The site on this target sets a mixed chemical problem: an exposed patch of aromatic and other hydrophobic side chains that wants to be covered, ringed by loops rich in asparagine that want polar partners, with a lone arginine toward one side. A binder has to bury the first without stranding the second. The target was a YceI family protein from Pareuzebyella sediminis, and the binder was an 87-residue minibinder. Every verdict on binding here rests on a score computed from a modelled interface; the structures were predicted too, and nothing was measured.

Target sequence: MEKLTTIFLTSVTGLLMTFNVAVAQNNNIQTHISYQVNMGPVYPINGDNYQIMGKVTFNDETNALEDISFDVPLNSFNGQNAGYLAWVANSWNNPNMEFTSNSIMDKGDGKLIIKGDLKLRRRFSSIKINMERRDIDNKIVLEGDFTLNTNDFFIVPPSNTLVPTWIPFRLTLVFDKPSKNDKQISLY
Starting binder sequence: SLSPEEREELKRAQLAALRALLKLHQEAARDFKAEERSFERRMARGEAEDNSPEYRQLGRDFFRSVHRSAREDIRALRRLIREVEAL

A model of the two together, with the target as the first chain:
Amino acid sequence: MEKLTTIFLTSVTGLLMTFNVAVAQNNNIQTHISYQVNMGPVYPINGDNYQIMGKVTFNDETNALEDISFDVPLNSFNGQNAGYLAWVANSWNNPNMEFTSNSIMDKGDGKLIIKGDLKLRRRFSSIKINMERRDIDNKIVLEGDFTLNTNDFFIVPPSNTLVPTWIPFRLTLVFDKPSKNDKQISLY
Amino acid sequence: SLSPEEREELKRAQLAALRALLKLHQEAARDFKAEERSFERRMARGEAEDNSPEYRQLGRDFFRSVHRSAREDIRALRRLIREVEAL
């Protein structure tokens, strides 16, 4: 009986997740950033942010991305317990998490390795973002992830046993392919 | 198919797992209450890096959200335990 209940709940959950992803892809793919961690064994922190802004530099002669930067307003995370990052990073005095690339390596098959500096709480840390590029119609969609280590930014969590020091982020950047005369593209 | 004895054993195992999970939620909720008290003491004593009312409010909003989540989860687990007990 437990196996049947587990199979049913897992199947319904998987179906709902698949259905939601398919619906989102059919209508709009948006620039956004999200994170999820658990506090202790059971309490999630989920934050979604659609107010991320940024720019890419695109070379239409080589079809290559040359530079990426973005700013994440910390007070714009929404979700369950989503105020965590804004609080521990002190968004009152440090309103944005900021990233600036310093190299972009094309690994082929749409895979990119983007190295750059992440700024949070007036501190900098070098990070690597693994991204996948998909060209869809007149748009370029970059999807990737990175991990923020709170120790790099001198963030002291409320409890070392309740909140992990590493925060995984999912990132989606969307922009239109430029016309011949445009080099700088704002994310949308 | 399960015998009556096998069904009763499964029910006991499910209840043990649910009660263990409830205990974990209750312990985490108590720990966050203690963390909130520690945060408020530091703010009251001026011992934080930022003692502004705005920074204090960021922390208060976070703890309010966590406590709401904890109450909801504990309530849901207690209901589920009662439902399984009634089977």

In the starting model, two binder helices covered the site. Phe32 and Glu35 on helix 1 and Phe62 on helix 2 lay over the target's Met39, Tyr43, Trp87 and C-terminal loop. Asp50, in the loop between the helices, hydrogen-bonded to the target's Asn90 and Asn93, while neighboring Glu49 formed a salt bridge with its Arg121. This design was the first lead.

The first candidate was p.Glu54Tyr/p.Phe62Lys, both on helix 2. It was predicted to show far weaker binding than the current lead, which stayed in place. Glu54 had rested against the target's Trp92, and Phe62 had filled a pocket made by Met39, Ile45, Tyr84 and Trp87. The model no longer gave a dependable docked arrangement, so the new contacts could not be read. A charged lysine in so greasy a pocket probably contributed, though the pair was not separated.

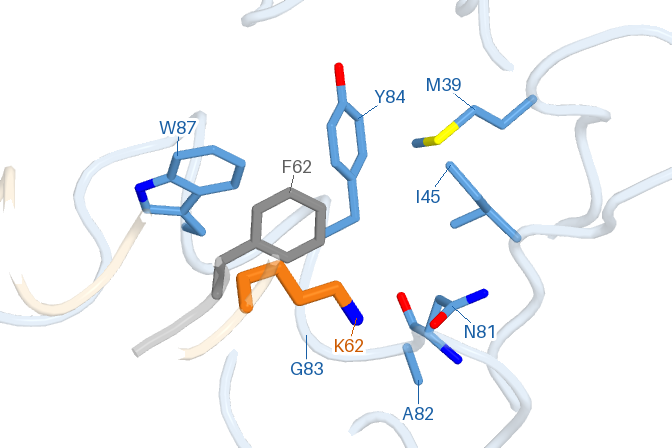
Binder mutation p.Phe62Lys beside the target's Met39, Ile45, Tyr84 and Trp87, with the old side chain in gray, the new one in orange and target residues in blue. Only one of the repeated predictions is pictured each time, with dashes for its possible hydrogen bonds; the description keeps to bonds found in a majority of the models.

Next came p.Leu10Ile/p.Phe62Ala. Carrying these mutations, the binder was predicted to bind worse than the current lead, which was retained. On helix 1, residue 10 lost its contact with the target's Met1. On helix 2, Ala62 still touched Tyr84 and Trp87 but no longer reached Met39 or Ile45. The smaller side chain probably left part of the pocket unfilled, although the change at residue 10 may also have mattered.

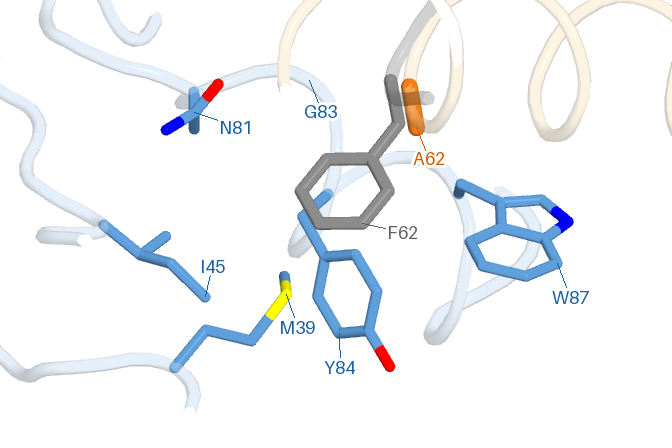
Binder mutation p.Phe62Ala beside the target's Met39, Ile45, Tyr84 and Trp87.

The p.Tyr55Leu/p.Leu58Tyr candidate altered two helix 2 positions facing the target's Trp87. Regarding the target, it was predicted to be a far worse binder than the current lead, and was set aside. Tyr55 had hydrogen-bonded to Trp87 and also lain against Asn90; Leu58 had covered Trp87. No trustworthy docking emerged to show what replaced them. Leucine cannot make a side-chain hydrogen bond, which may be part of the loss.

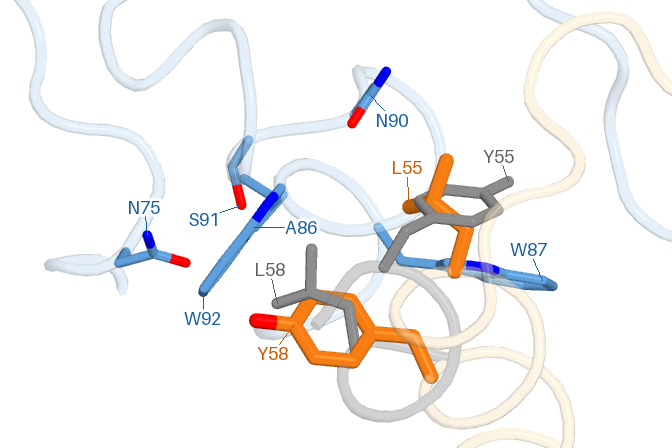
Binder mutations p.Tyr55Leu and p.Leu58Tyr near the target's Trp87, Asn90 and Trp92.

With p.Leu10Ile/p.Phe39Pro, both on helix 1, the binder was predicted to underperform the current lead by a large margin, so the lead was unchanged. Leu10 had touched the target's Met1, and Phe39 its Trp87. The modelled complex was too uncertain to give contacts for either replacement. Proline inside a helix tends to disrupt it, a likely reason for so large a drop.

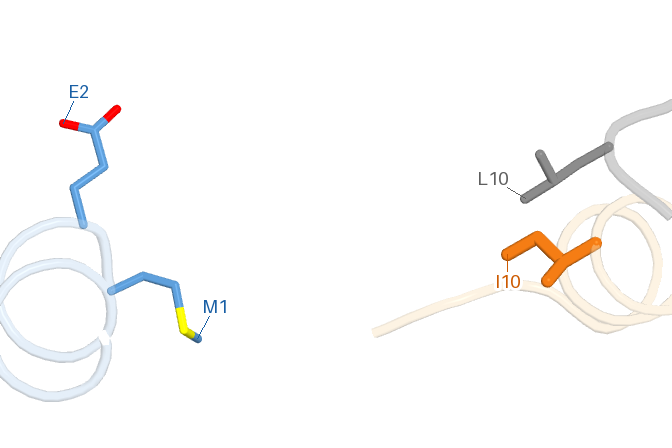
Binder mutation p.Leu10Ile near the target's Met1 and Glu2.

The following candidate was p.Phe32Ile/p.Ser69Thr: a probable improvement on the target, by prediction, and it became the current lead. On helix 1, Ile32 kept the contacts Phe32 had made with Met39, Tyr43 and Leu162. On helix 2, residue 69 exchanged a hydrogen bond to the target's Gln80 for one to Asn81. Nearby, the binder's Glu35 also reached Leu162. The smaller hydrophobic side chain apparently sufficed at 32, but the gain cannot be assigned to either mutation.

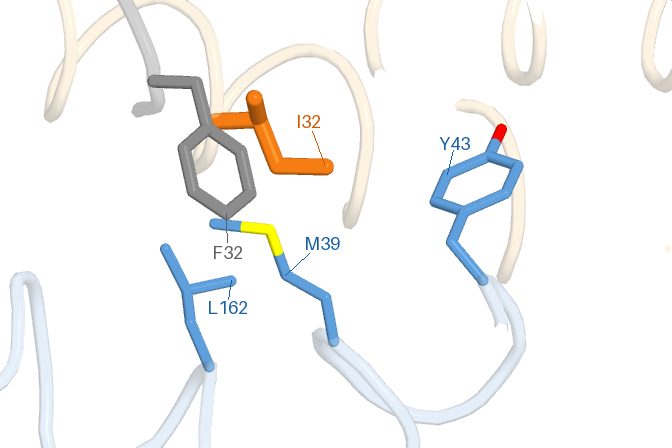
Binder mutation p.Phe32Ile against the target's Met39, Tyr43 and Leu162.

The p.Phe39Ile/p.Val84Ile variant, changed near the end of helix 1 and far along helix 2, was predicted to bind about as well as the current lead and was not carried forward. Ile39 kept hold of the target's Trp87 and added Pro158, while residue 84 had no steady contact before or after. Elsewhere, Asp31 let go of Leu162 and Tyr55 lost its hydrogen bond to Trp87. These gains and losses may have offset one another.

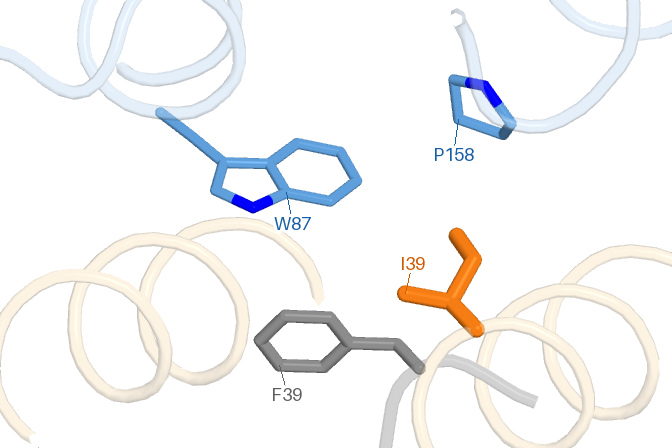
Binder mutation p.Phe39Ile beside the target's Trp87 and Pro158.

Then came p.Glu35Leu/p.Phe62Ile. Carrying both, the binder was predicted to bind far worse than the current lead, which remained. Leu35, on helix 1, kept its contacts with Pro158, Ser159 and Leu162. Ile62, on helix 2, touched Asn81, Gly83 and Tyr84 but gave up Met39, Ile45 and Trp87. The binder's Asp50 also lost its bond to Asn93. The poorer pocket filling at 62 is the more visible change, though it was not tested alone.

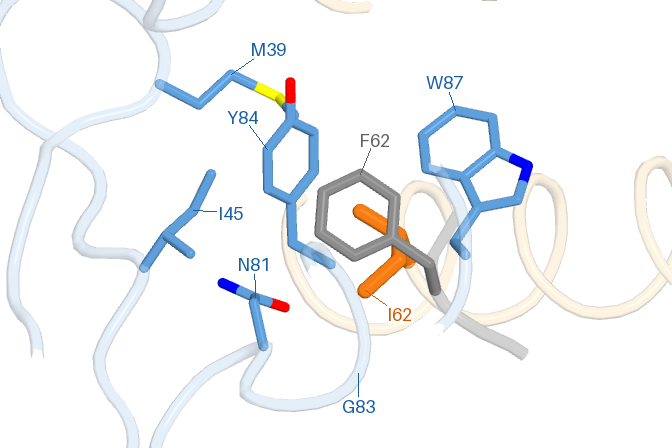
Binder mutation p.Phe62Ile beside the target's Met39, Ile45, Asn81, Tyr84 and Trp87.

The p.Ala28Leu/p.Asp73Glu candidate changed one residue on each helix, both next to the target's Tyr43. Regarding the target, it was predicted to be about as good a binder as the current lead, which was kept. Leu28 added a contact with Gly40, and Glu73 stayed on Tyr43 as Asp73 had. Asp31 lost Leu162. The extra bulk at 28 evidently fitted, but brought no predicted advantage in this pairing.

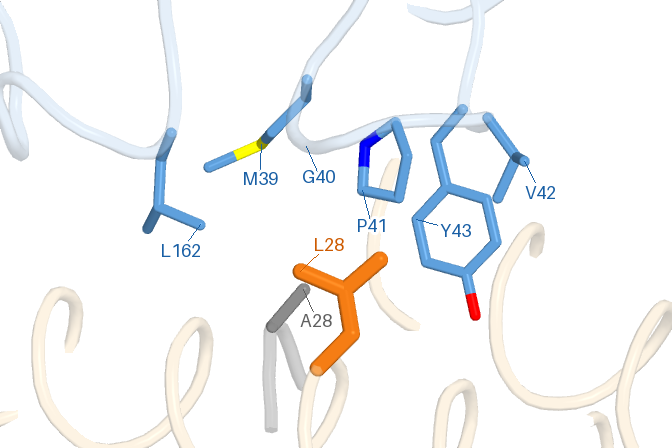
Binder mutation p.Ala28Leu near the target's Gly40 and Tyr43.

With p.His25Met/p.Gly59Trp, the binder was predicted to underperform the current lead, and the pair was dropped. His25, on helix 1, had lain against the target's Val42 and Tyr43; Met25 kept only the hydrogen bond from its backbone to Tyr43. On helix 2, Trp59 made firm contact with Trp87, where glycine had made almost none. That added aromatic surface did not compensate for whatever was lost.

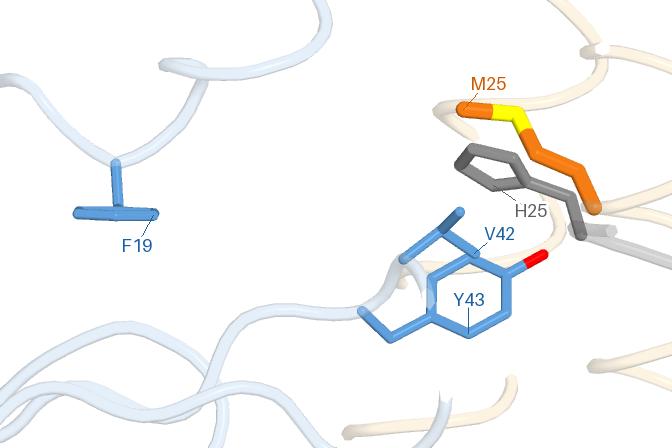
Binder mutation p.His25Met near the target's Val42 and Tyr43.

Position 25 changed again in p.His25Arg/p.Glu54Ile: a probable impairment on the target, by prediction, leaving the lead as it was. Arg25 preserved all of histidine's contacts, backbone hydrogen bond included, and Ile54 still covered Trp92. However, Asp50 in the binder's loop lost its hydrogen bonds to Asn90 and Asn93, leaving those polar groups less well served. That may account for the decline, whichever mutation caused it.

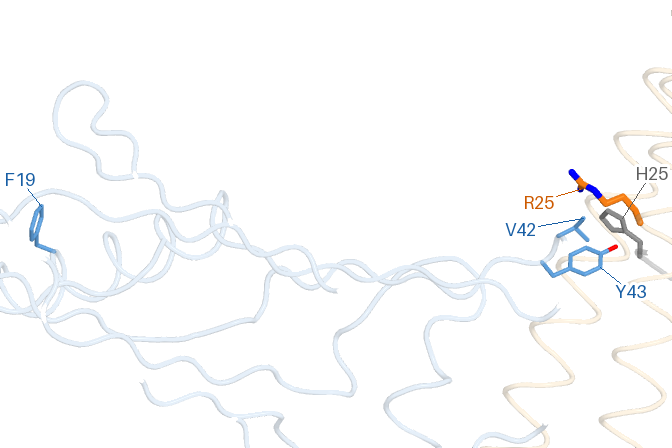
Binder mutation p.His25Arg near the target's Val42 and Tyr43.

The p.Glu35Met/p.Glu54Gln variant removed one negative charge from each helix. It was predicted to show stronger binding than the current lead, and replaced it. Met35 held Pro158, Ser159 and Leu162 and added the target's Met39; Gln54 stayed against Trp92. A long, uncharged side chain seems well suited to the hydrophobic surroundings of 35, but the share owed to Gln54 is unknown.

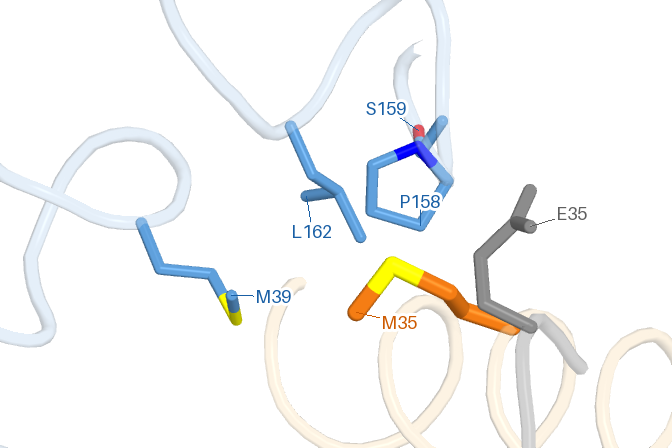
Binder mutation p.Glu35Met against the target's Met39, Pro158, Ser159 and Leu162.

After that came p.Asp50Gln/p.Ala70Phe. Carrying it, the binder was predicted to bind far worse than the current lead, which stood. Asp50 had hydrogen-bonded to Asn90 and Asn93 from the loop, and Ala70 had sat on Tyr43 from helix 2. The prediction could not place the altered binder with any certainty. Phenylalanine is much larger than alanine and may not have fitted, but losing the aspartate could equally be to blame.

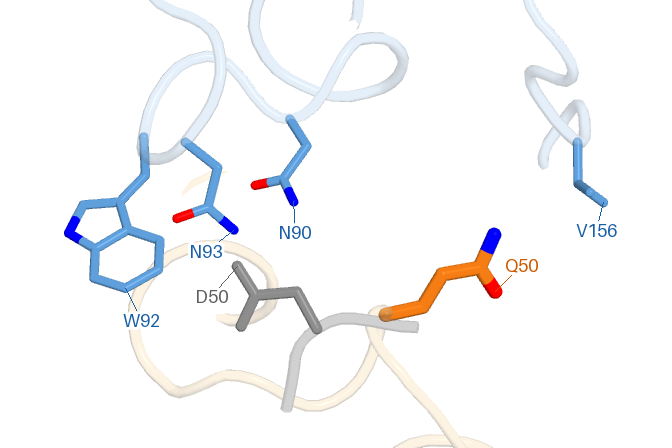
Binder mutation p.Asp50Gln near the target's Asn90 and Asn93.

In p.His25Leu/p.Met35Val, both mutations were on helix 1. Regarding the target, this was predicted to be a worse binder than the current lead, so neither was kept. Leu25 retained every contact of His25. Val35 kept Pro158, Ser159 and Leu162 but lost Met39, consistent with its shorter side chain. Asp50 also lost Asn93, and new contacts near the target's N-terminus did not rescue the prediction.

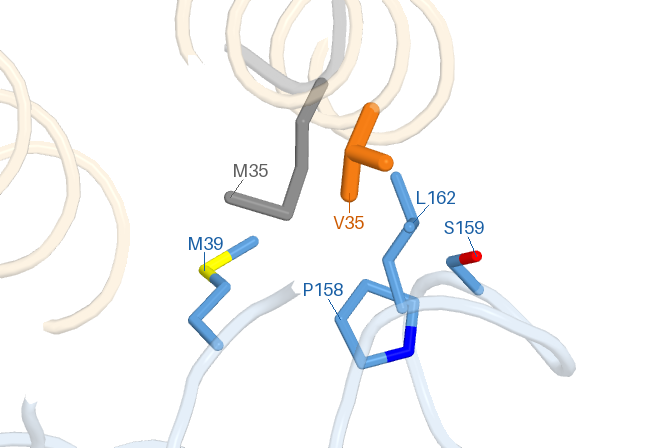
Binder mutation p.Met35Val against the target's Met39, Pro158, Ser159 and Leu162.

With p.His25Phe/p.Glu49Tyr, the binder was predicted to underperform the current lead, which was retained. Phe25 kept the contacts with Val42 and Tyr43 and gained Phe19. In the loop, Tyr49 lay against Arg121 but could not replace the salt bridge that Glu49 had made. Loss of that charge pairing is a plausible cause, though residue 25 had changed as well.

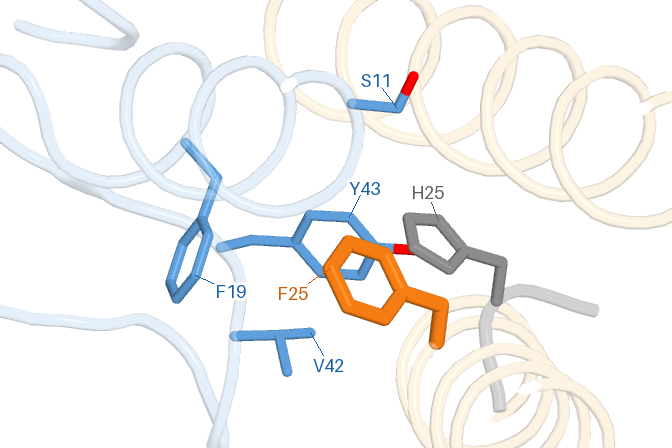
Binder mutation p.His25Phe near the target's Phe19, Val42 and Tyr43.

Next was p.Ala28Thr/p.Val66Ile: a probable improvement on the target, by prediction, and the new current lead. Thr28, on helix 1, touched Pro41 and Val42 as well as Tyr43, and the binder's Leu24 joined it on the first two. Ile66, on helix 2, kept its backbone hydrogen bond to Asn81 and extended onto Met39 and Tyr43. Slightly larger side chains probably covered more surface at both places.

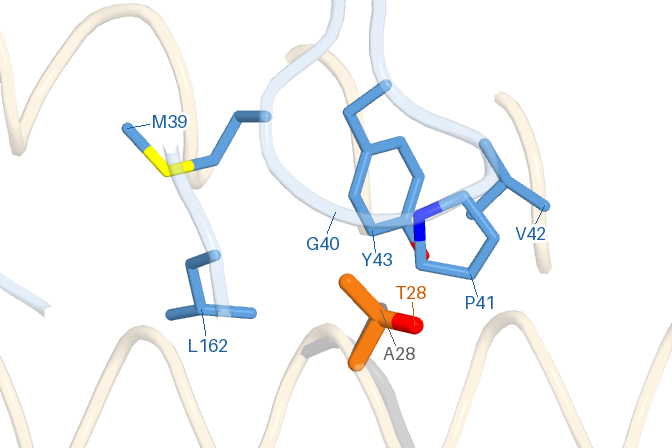
Binder mutation p.Ala28Thr near the target's Pro41, Val42 and Tyr43.

The p.Leu58Thr/p.Phe62Trp candidate returned to the middle of helix 2. It was predicted to show far weaker binding than the current lead, and was rejected. Trp62 held all of phenylalanine's contacts, added Gly83 and Asn81, and hydrogen-bonded to the backbone of Asn81. Thr58 kept Trp87 but exchanged Asn90 for Trp92. Asp50 lost Asn93, and Tyr55 its side-chain bond to Trp87. Those losses may matter, but the contacts do not fully explain so large a fall.

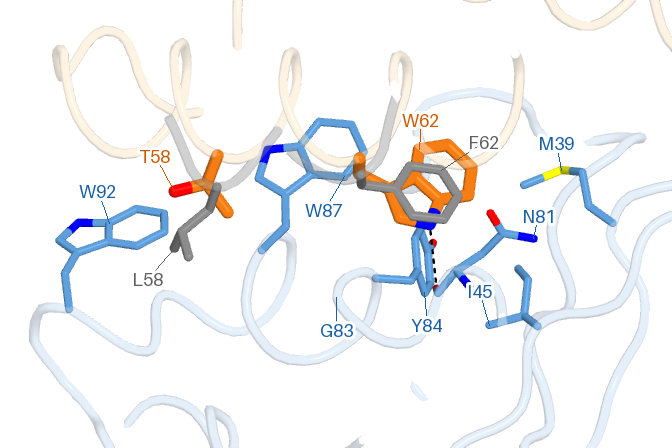
Binder mutations p.Leu58Thr and p.Phe62Trp near the target's Met39, Asn81, Tyr84, Trp87 and Trp92.

Helix 2 changed again in p.Ile66Tyr/p.Thr69Val. Carrying this pair, the binder was predicted to bind far worse than the current lead, which was unchanged. Tyr66 kept isoleucine's contacts, reached Ile45 and added a side-chain hydrogen bond to the backbone of Tyr43. Val69, however, lost threonine's hydrogen bond to Asn81 and rested on Gln80 instead. Valine's lack of a hydroxyl explains that lost bond, but perhaps not the whole decline.

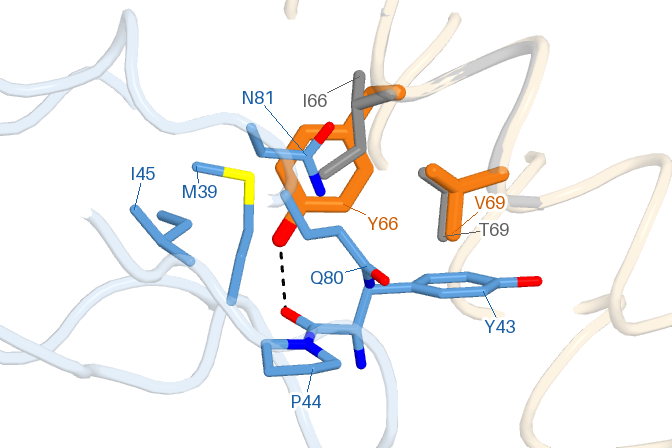
Binder mutations p.Ile66Tyr and p.Thr69Val near the target's Met39, Tyr43, Gln80 and Asn81, with the old binder laid onto the new pose.

The p.Gln26Leu/p.Ile74Val candidate touched the edge of the interface, with one change on each helix. Regarding the target, it was predicted to be about as good a binder as the current lead, and was not adopted. Both positions had only grazed Tyr43, and both still did. With so little contact at stake, a neutral result is unsurprising.

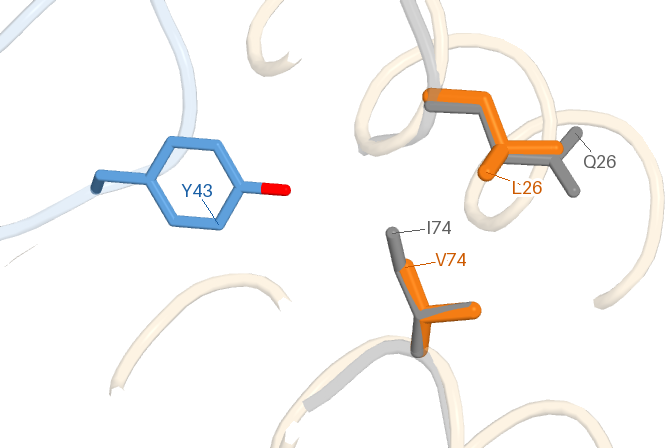
Binder mutations p.Gln26Leu and p.Ile74Val near the target's Tyr43, with the old binder laid onto the new pose.

The best design overall was therefore the lead carrying p.Phe32Ile/p.Ser69Thr, p.Glu35Met/p.Glu54Gln and p.Ala28Thr/p.Val66Ile. It was predicted to bind far better than the starting binder.

Best binder sequence: SLSPEEREELKRAQLAALRALLKLHQETARDIKAMERSFERRMARGEAEDNSPQYRQLGRDFFRSIHRTAREDIRALRRLIREVEAL

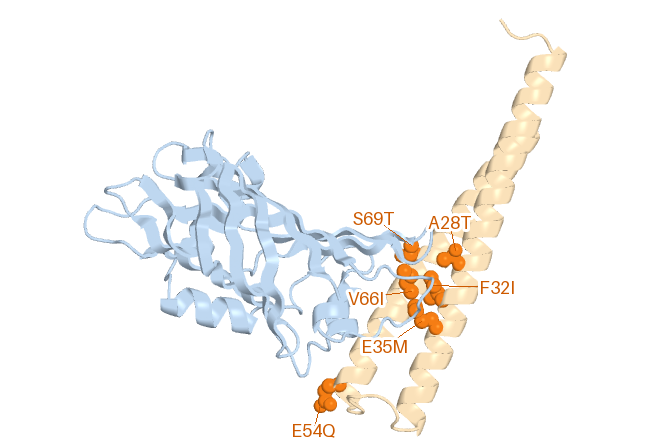
The whole modelled complex, with the target in pale blue, the binder in pale orange and the side chains that differ from the start as orange spheres.

What this target wants, as far as the predictions go, is a hydrophobic core with its polar rim intact. They favored phenylalanine at binder position 62, over Met39, Ile45, Tyr84 and Trp87: lysine, alanine, isoleucine and tryptophan all came out worse, though always alongside another mutation. Around it, they favored isoleucine at 32 and 66 and methionine at 35, with threonine at 28 beside Pro41, Val42 and Tyr43. Tyr55 and Leu58 are best left on Trp87, since both pairs that disturbed them fell far behind. Position 39 appeared to tolerate isoleucine, but proline there is a poor bet.

At the rim, the predictions favored keeping Asp50 for Asn90 and Asn93, Glu49 for Arg121, and a threonine at 69 for Asn81. Histidine at 25 is also worth keeping: methionine, arginine, leucine and phenylalanine all accompanied weaker predictions, for reasons the contacts do not settle. The things to avoid are charge in the central pocket, side chains too small to fill it, and the assumption that more contacts mean better binding. Because every change was made in a pair, testing the mutations singly would be the most useful next step.